# Side-chain substitutions in a minibinder against a Hahella putative gamma-glutamylcyclotransferase

## The starting design and its fit

The starting design was a 68-residue minibinder modelled against a putative gamma-glutamylcyclotransferase from Hahella, or possibly one domain of it.

Target sequence: MFSAADSTIVIRTCALSTPLFCYGTLRHPHVMQRLLGWTPEASAARLPGYRCLQVVGKAYPGLWRDRNADCTGYLYHGLTQHDITRLDHYEGDDYVRRYCMVRTPGGGRLIAWVYLYRRPEKLTTRIWRYETFLRDSLVNYLGEL

Starting binder sequence: MLEINSADLTPRQRRLVRKALREELRRLPDSGEGSFELRIHPDGSVDRRYTGNGEEIKAMIRAALRER

A model of the two together, with the target as the first chain:
């Protein structure tokens, strides 16, 4: 019996700029305010297939590929090319910006920019937790920006 | 921005999506800007529309294919 439940799948580009998925220090609005001079509107999202790990000796995290993990974070929309250039400079040589598929709470999938960590030898096995960063590291981190 | 209109694809739908994306990766030119839309129907047929060329489109397709 043929199921009539399948629907047409639509894959398309649209005029909106590609959003940025942030999982680490850029999730904090004060960090974004310091770097860009404004705070983009955020929405919840998750990045399947990555684990967010502590970087040796650093307050900021890096992603490790793990098919069984999801990474929680925010999507920022409306970033200009100038904003992206500033963020690329801030992230430096240890990160590279790549397209990845993210999931939204409403069930959608979309391509977003993600900063992936390029130094896997510097990742620990310990999960990086945003709440721990807020409690223990944020004040010093903002002072260093 | 590239998007797919469903979060939950059946195994058959997933296979059809991946097949269509791989074909587009082969067919699209390497340079320029563009936009595209693919409609993958329940019977497996694919409608496609393009404007322009698409290095950025190919990068987004590669990213979509990397998703499990």
């Amino acid at each position: 019996m043929f199921s009539a439940a399948d629907s047409t799948i639509v894959i398309r580009t649209c005029a909106l700029s590609t959003p940025l998925f942030c999982y680490g220090t850029l999730r904090h609005p004060h960090v974004m305010q310091r770097l860009l001079g404004w705070t983009p509107e955020a929405s919840a999202a998750r990045l399947p297939g990555y684990r967010c790990l502590q970087v040796v000796g650093k307050a900021y995290p890096g992603l490790w590929r793990d098919r069984n993990a999801d990474c929680t974070g925010y999507l920022y929309h409306g970033l200009t090319q100038h904003d992206i250039t500033r963020l690329d400079h801030y992230e430096g040589d240890d990160y590279v910006r790549r397209y990845c598929m993210v999931r939204t709470p409403g069930g959608g999938r979309l391509i977003a920019w993600v900063y992936l960590y390029r130094r896997p030898e510097k990742l620990t096995t310990r999960i990086w937790r945003y709440e721990t960063f807020l409690r223990d590291s944020l004040v010093n981190y903002l002072g260093e920006l | 921005m590239l998007e797919i209109n469903s979060a939950d694809l059946t195994p058959r739908q997933r296979r059809l999506v991946r097949k269509a994306l791989r074909e587009e990766l082969r067919r699209l030119p390497d340079s320029g800007e563009g936009s595209f839309e693919l409609r993958i129907h329940p019977d497996g047929s694919v409608d496609r529309r393009y404007t322009g060329n698409g290095e950025e489109i190919k990068a987004m397709i590669r990213a979509a294919l990397r998703e499990r």

The binder's first two strands flanked the target strand running from Ile9 to Cys14 and paired with it through backbone hydrogen bonds. The first also bonded to target Arg109 and Ile111. The binder's first helix covered target Ile9 and Ile11, while its second lay against target Tyr99.

All structures and effects on binding described here were computed, and none was measured. Each variant was built on, and compared with, the best design up to that point, called the incumbent.

## The second helix and the tail

The first variant had glutamate in place of binder Ala63, whose methyl group rested on target Tyr99. The calculation disfavored it, and no reliable binding arrangement emerged. A longer, charged side chain probably fitted poorly where the helix came so close to the aromatic ring.

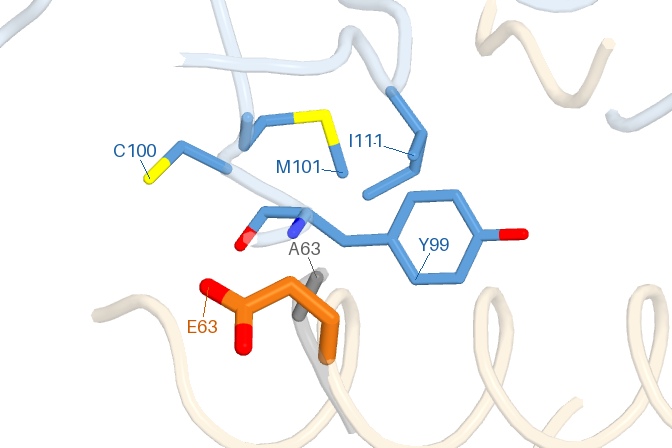
Glutamate in place of binder Ala63 near target Tyr99, Cys100, Met101 and Ile111, with the old side chain gray, the new one orange and target residues blue. In every panel, a dashed line is a polar contact in that particular model; a bond that most other predictions lack is treated as absent in the text.

Methionine was then put in place of binder Glu67, which touched target Met101 and formed salt bridges with target Arg103 and Arg109. The calculation was essentially indifferent, so glutamate stayed. Methionine lay against Met101 and Arg109, and this nonpolar contact may have offset the lost charge pairs.

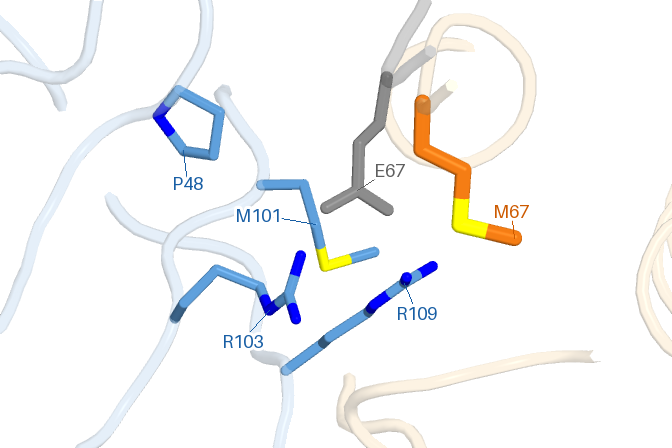
Methionine in place of binder Glu67, with target Pro48, Met101, Arg103 and Arg109.

Leucine in place of the same salt-bridging Glu67 was expected neither to help nor to hurt, and was not adopted. Of glutamate's partners it touched only target Arg109. Both results suggested that these salt bridges added little net benefit, as is common for charge pairs exposed to water.

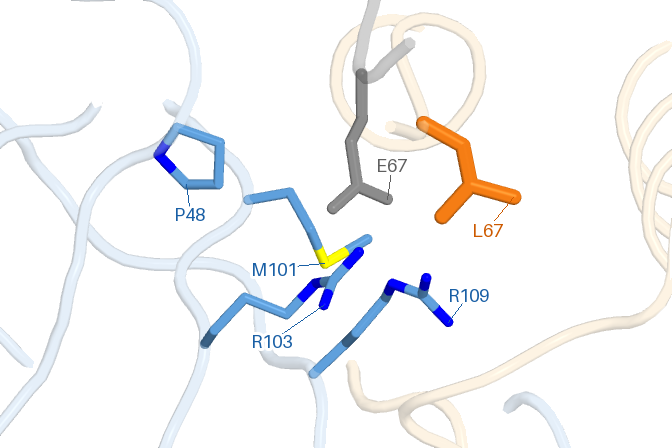
Leucine in place of binder Glu67, with target Pro48, Met101, Arg103 and Arg109.

## The loop after the first strand and the two helices

Binder Leu9 packed against target Ile9 and Arg109. Arginine in its place was expected to help, and this variant became the incumbent. The arginine made no persistent target contact in this model, but nearby binder Ala7 moved from target Gly107 and Arg109 toward target Ser7 and Ile9. The benefit may have been indirect, with a flexible polar residue letting the loop settle differently.

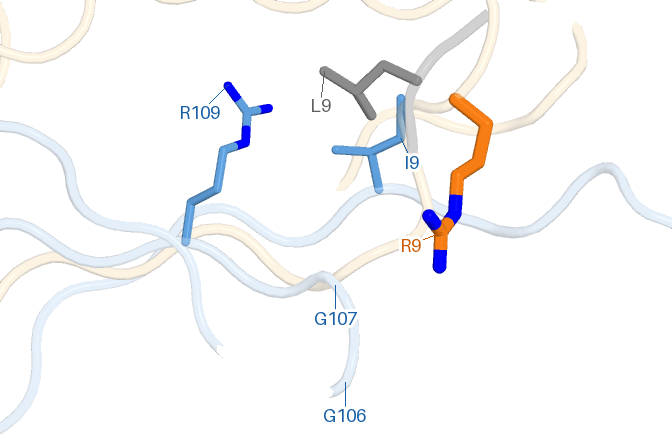
Arginine in place of binder Leu9, with target Ile9, Gly106, Gly107 and Arg109.

The next variant carried isoleucine in place of binder Ala63, against target Tyr99. It was strongly disfavored by the calculation, which could not place the binder with confidence. Since a charged and a nonpolar replacement had both fared poorly, limited room was the likeliest shared cause.

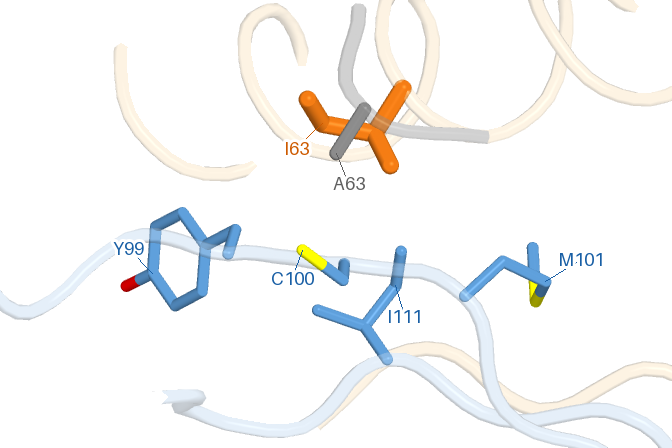
Isoleucine in place of binder Ala63, with target Tyr99, Cys100, Met101 and Ile111.

In the binder's first helix, histidine was tried in place of Gln13, which leaned on target Ile9. This was expected to hurt. Histidine kept that contact and hydrogen-bonded to target Asp6, while binder Ala7 lost touch with target Ser7. The rigid ring may have disturbed the neighboring loop, although the contacts gave no clear explanation.

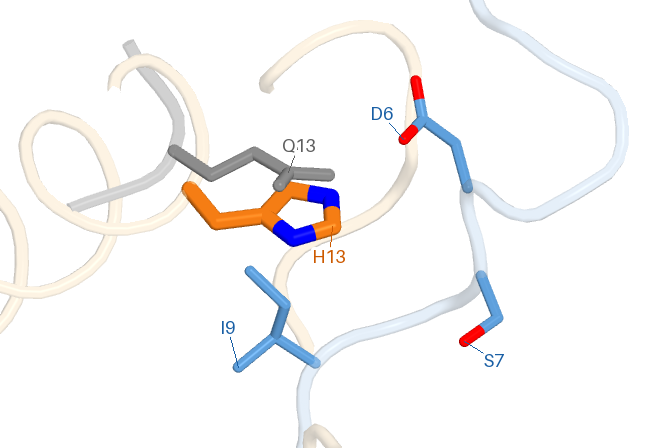
Histidine in place of binder Gln13, with target Asp6, Ser7 and Ile9.

Glutamine was introduced in place of binder Met60, which packed on target Tyr99 and Ile111. The calculation favored it by a wide margin, and it was carried forward. Glutamine touched the same two residues, while binder Met1 reached target Thr18, binder Ile57 reached target Thr13, and binder Phe36 drew away from target Ile11. A polar side chain of similar length may have suited a partly exposed site and let the helix reseat, but the local contacts alone did not explain so large a gain.

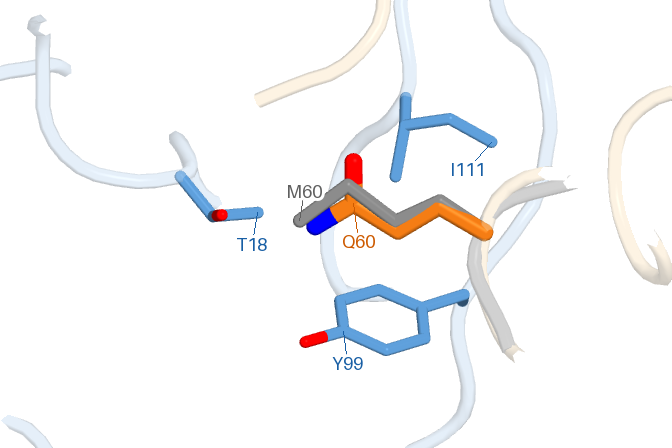
Glutamine in place of binder Met60, with target Thr18, Tyr99 and Ile111.

## The paired strands and their surroundings

Binder Ile4, in the first strand, packed against target Ile11 and Arg109 and shared a backbone hydrogen bond with the latter. Asparagine in its place was expected to hurt badly, and the model yielded no dependable complex. Asparagine is polar and a poor strand former, so it probably undermined both the hydrophobic packing and the backbone pairing.

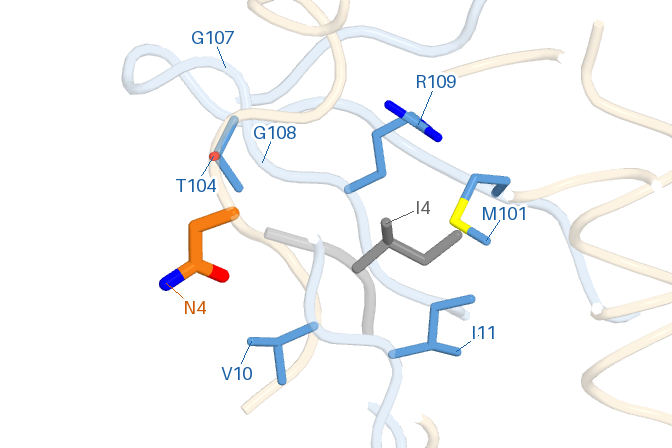
Asparagine in place of binder Ile4, overlaid on the earlier design's pose, with target Val10, Ile11, Met101, Thr104, Gly107, Gly108 and Arg109.

Another variant placed phenylalanine in place of binder Ile57, a second-helix residue that now touched target Thr13. It was heavily disfavored by the calculation. The ring still met Thr13, but binder Ile4, Ala7 and Gln13 each lost a target contact. Such distant losses suggested that the extra bulk had shifted the binder as a whole.

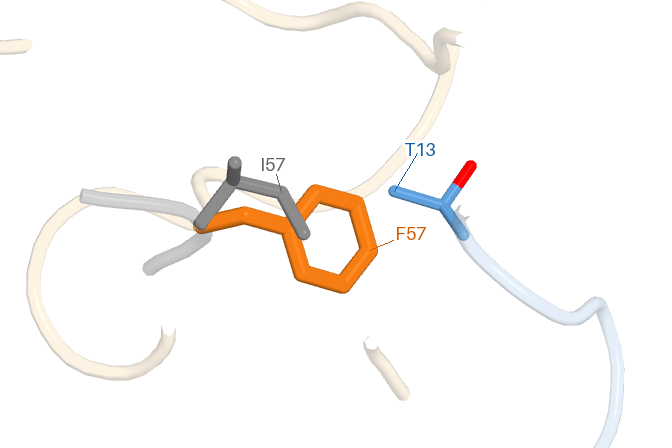
Phenylalanine in place of binder Ile57, with target Thr13.

In the second strand, binder Leu38 met target Ile11 through both its backbone and its side chain. Isoleucine in place of Leu38 was disfavored. The backbone bond survived, but the side-chain packing disappeared, even as binder Phe36 regained contact with Ile11. Isoleucine branches closer to the backbone than leucine and apparently could not fill the same space.

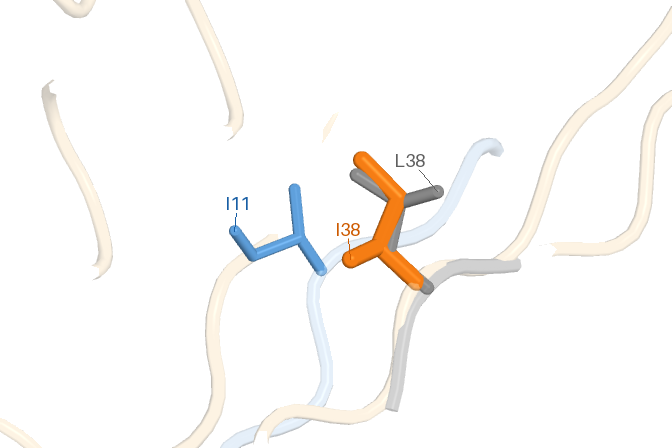
Isoleucine in place of binder Leu38, with target Ile11.

One variant combined three binder substitutions: glutamine in place of Glu33, asparagine in place of Gly34 and aspartate in place of Ser35. The first two positions had no lasting target contact, and Ser35 only grazed target Thr13. Together they were expected to help, and all three entered the incumbent. Asp35 hydrogen-bonded to Thr13, and binder Phe36 again packed on target Ile11, although binder Leu2 and Gln13 each gave up a contact. A carboxylate is a good partner for a threonine hydroxyl, but the gain could not be assigned to any one substitution.

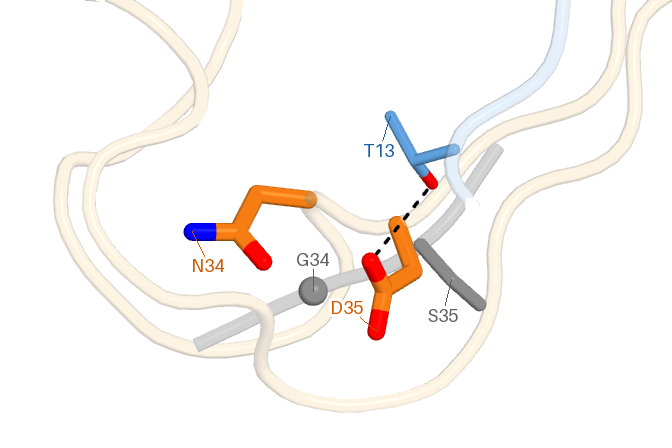
Aspartate in place of binder Ser35 and asparagine in place of binder Gly34, with target Thr13.

The following variant had aspartate in place of binder Asn5, leucine in place of Val17 and asparagine in place of Ile40. Asn5 had packed on target Ile9 and Val10 and hydrogen-bonded to the Val10 backbone, Val17 had covered target Ile9 and Ile11, and Ile40 had paired with the Ile9 backbone. The calculation strongly disfavored the set and found no trustworthy placement for the binder. Loss of the Asn5 hydrogen-bond donor, crowding at position 17 or a weakened second strand could each have contributed.

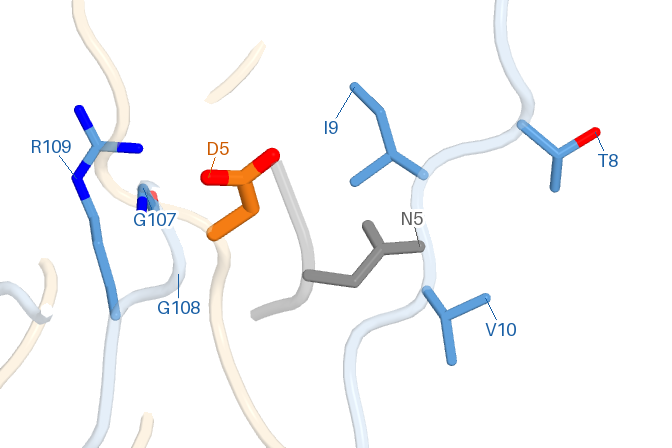
Aspartate in place of binder Asn5, overlaid on the earlier design's pose, with target Thr8, Ile9, Val10, Gly107, Gly108 and Arg109.

Alanine in place of binder Leu38, the strand partner of target Ile11, was expected to hurt severely. The backbone bond again remained without the side-chain packing. A methyl group probably left a gap beside Ile11.

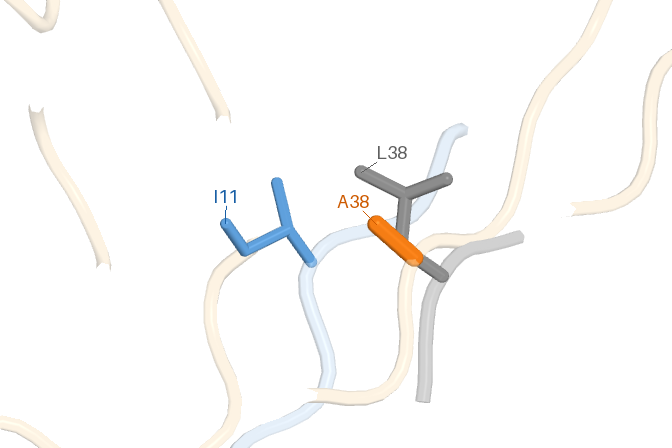
Alanine in place of binder Leu38, with target Ile11.

Binder Arg39 lay across target Thr8 and Val10. With glutamate in its place, the design was sharply disfavored and had no well-defined bound position. The shorter side chain may have covered these residues less well, and its negative charge may have been unwelcome near binder Glu37 and target Asp6.

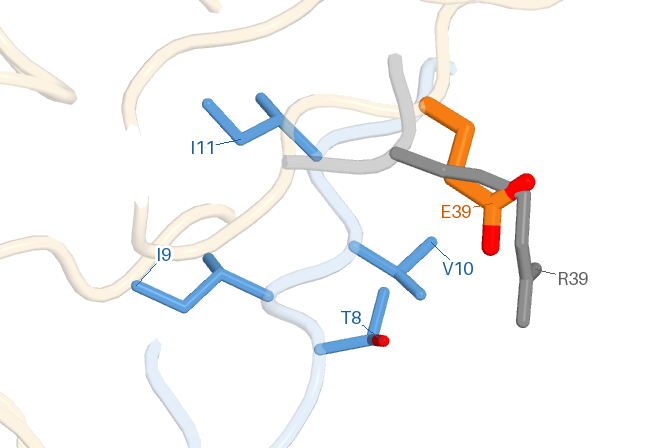
Glutamate in place of binder Arg39, overlaid on the earlier design's pose, with target Thr8, Ile9, Val10 and Ile11.

Valine was also tried in place of binder Leu38, opposite target Ile11. The calculation disfavored it markedly. Like isoleucine and alanine, it kept only the backbone bond. Leucine's reach and shape therefore seemed to matter more than hydrophobicity or strand preference alone.

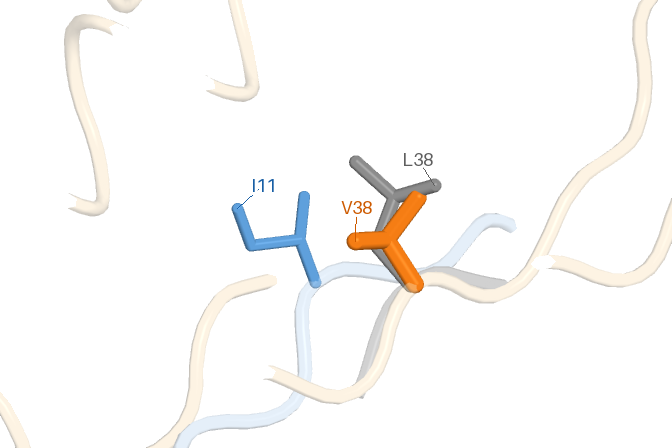
Valine in place of binder Leu38, with target Ile11.

## The loop beside target Arg109

In the incumbent, binder Arg9 had come to rest against target Arg109 despite their like charges. Tryptophan in place of Arg9 was expected to hurt greatly. It packed on target Ile9 and Arg109, much as the original leucine had, but binder Val17 and Phe36 both lost contact with target Ile11. Hydrophobic packing at this position apparently brought no advantage, and the large ring may have pried the binder away from the central strand.

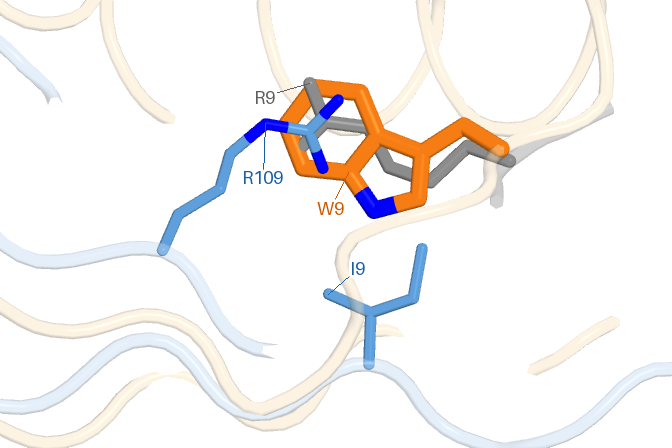
Tryptophan in place of binder Arg9, with target Ile9 and Arg109.

## What the target wants from a binder

The best design carried Arg9, Gln33, Asn34, Asp35 and Gln60. The calculation strongly favored it over the starting design and modelled its interface with confidence.

Final binder sequence: MLEINSADRTPRQRRLVRKALREELRRLPDSGQNDFELRIHPDGSVDRRYTGNGEEIKAQIRAALRER

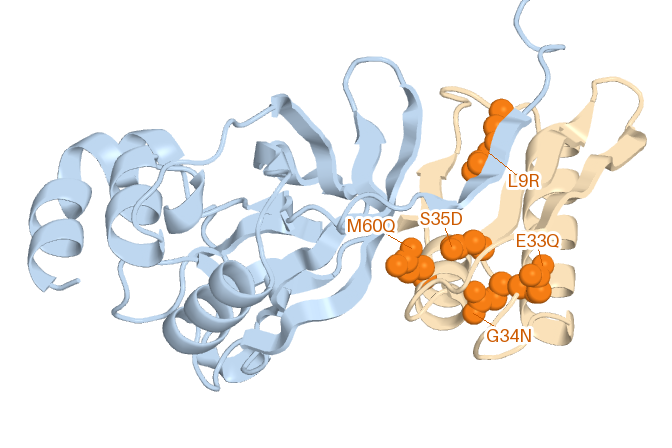
The final complex, with the target pale blue, the binder pale orange and side chains that differ from the start shown as orange spheres.

The predictions favored a binder that paired with both edges of the target strand around Ile11 and enclosed that residue in nonpolar side chains. Binder Ile4 and Leu38 appeared central, with Leu2, Val17, Leu21 and Phe36 completing the cluster. Position 38 preferred leucine to shorter or beta-branched residues, and position 39 preferred arginine to glutamate over target Thr8 and Val10.

Against target Tyr99, the calculation favored a small residue at binder position 63 and glutamine over methionine at 60. It preferred flexible polar side chains at the rim, namely arginine at 9 and glutamine at 13. Aspartate at 35, bonded to target Thr13, was supported only together with Gln33 and Asn34, while position 67 tolerated either an acidic or a nonpolar residue.

The substitutions predicted to be worth avoiding were those that added bulk at binder positions 9, 57 or 63, made position 4 polar, or withdrew side-chain packing from target Ile11.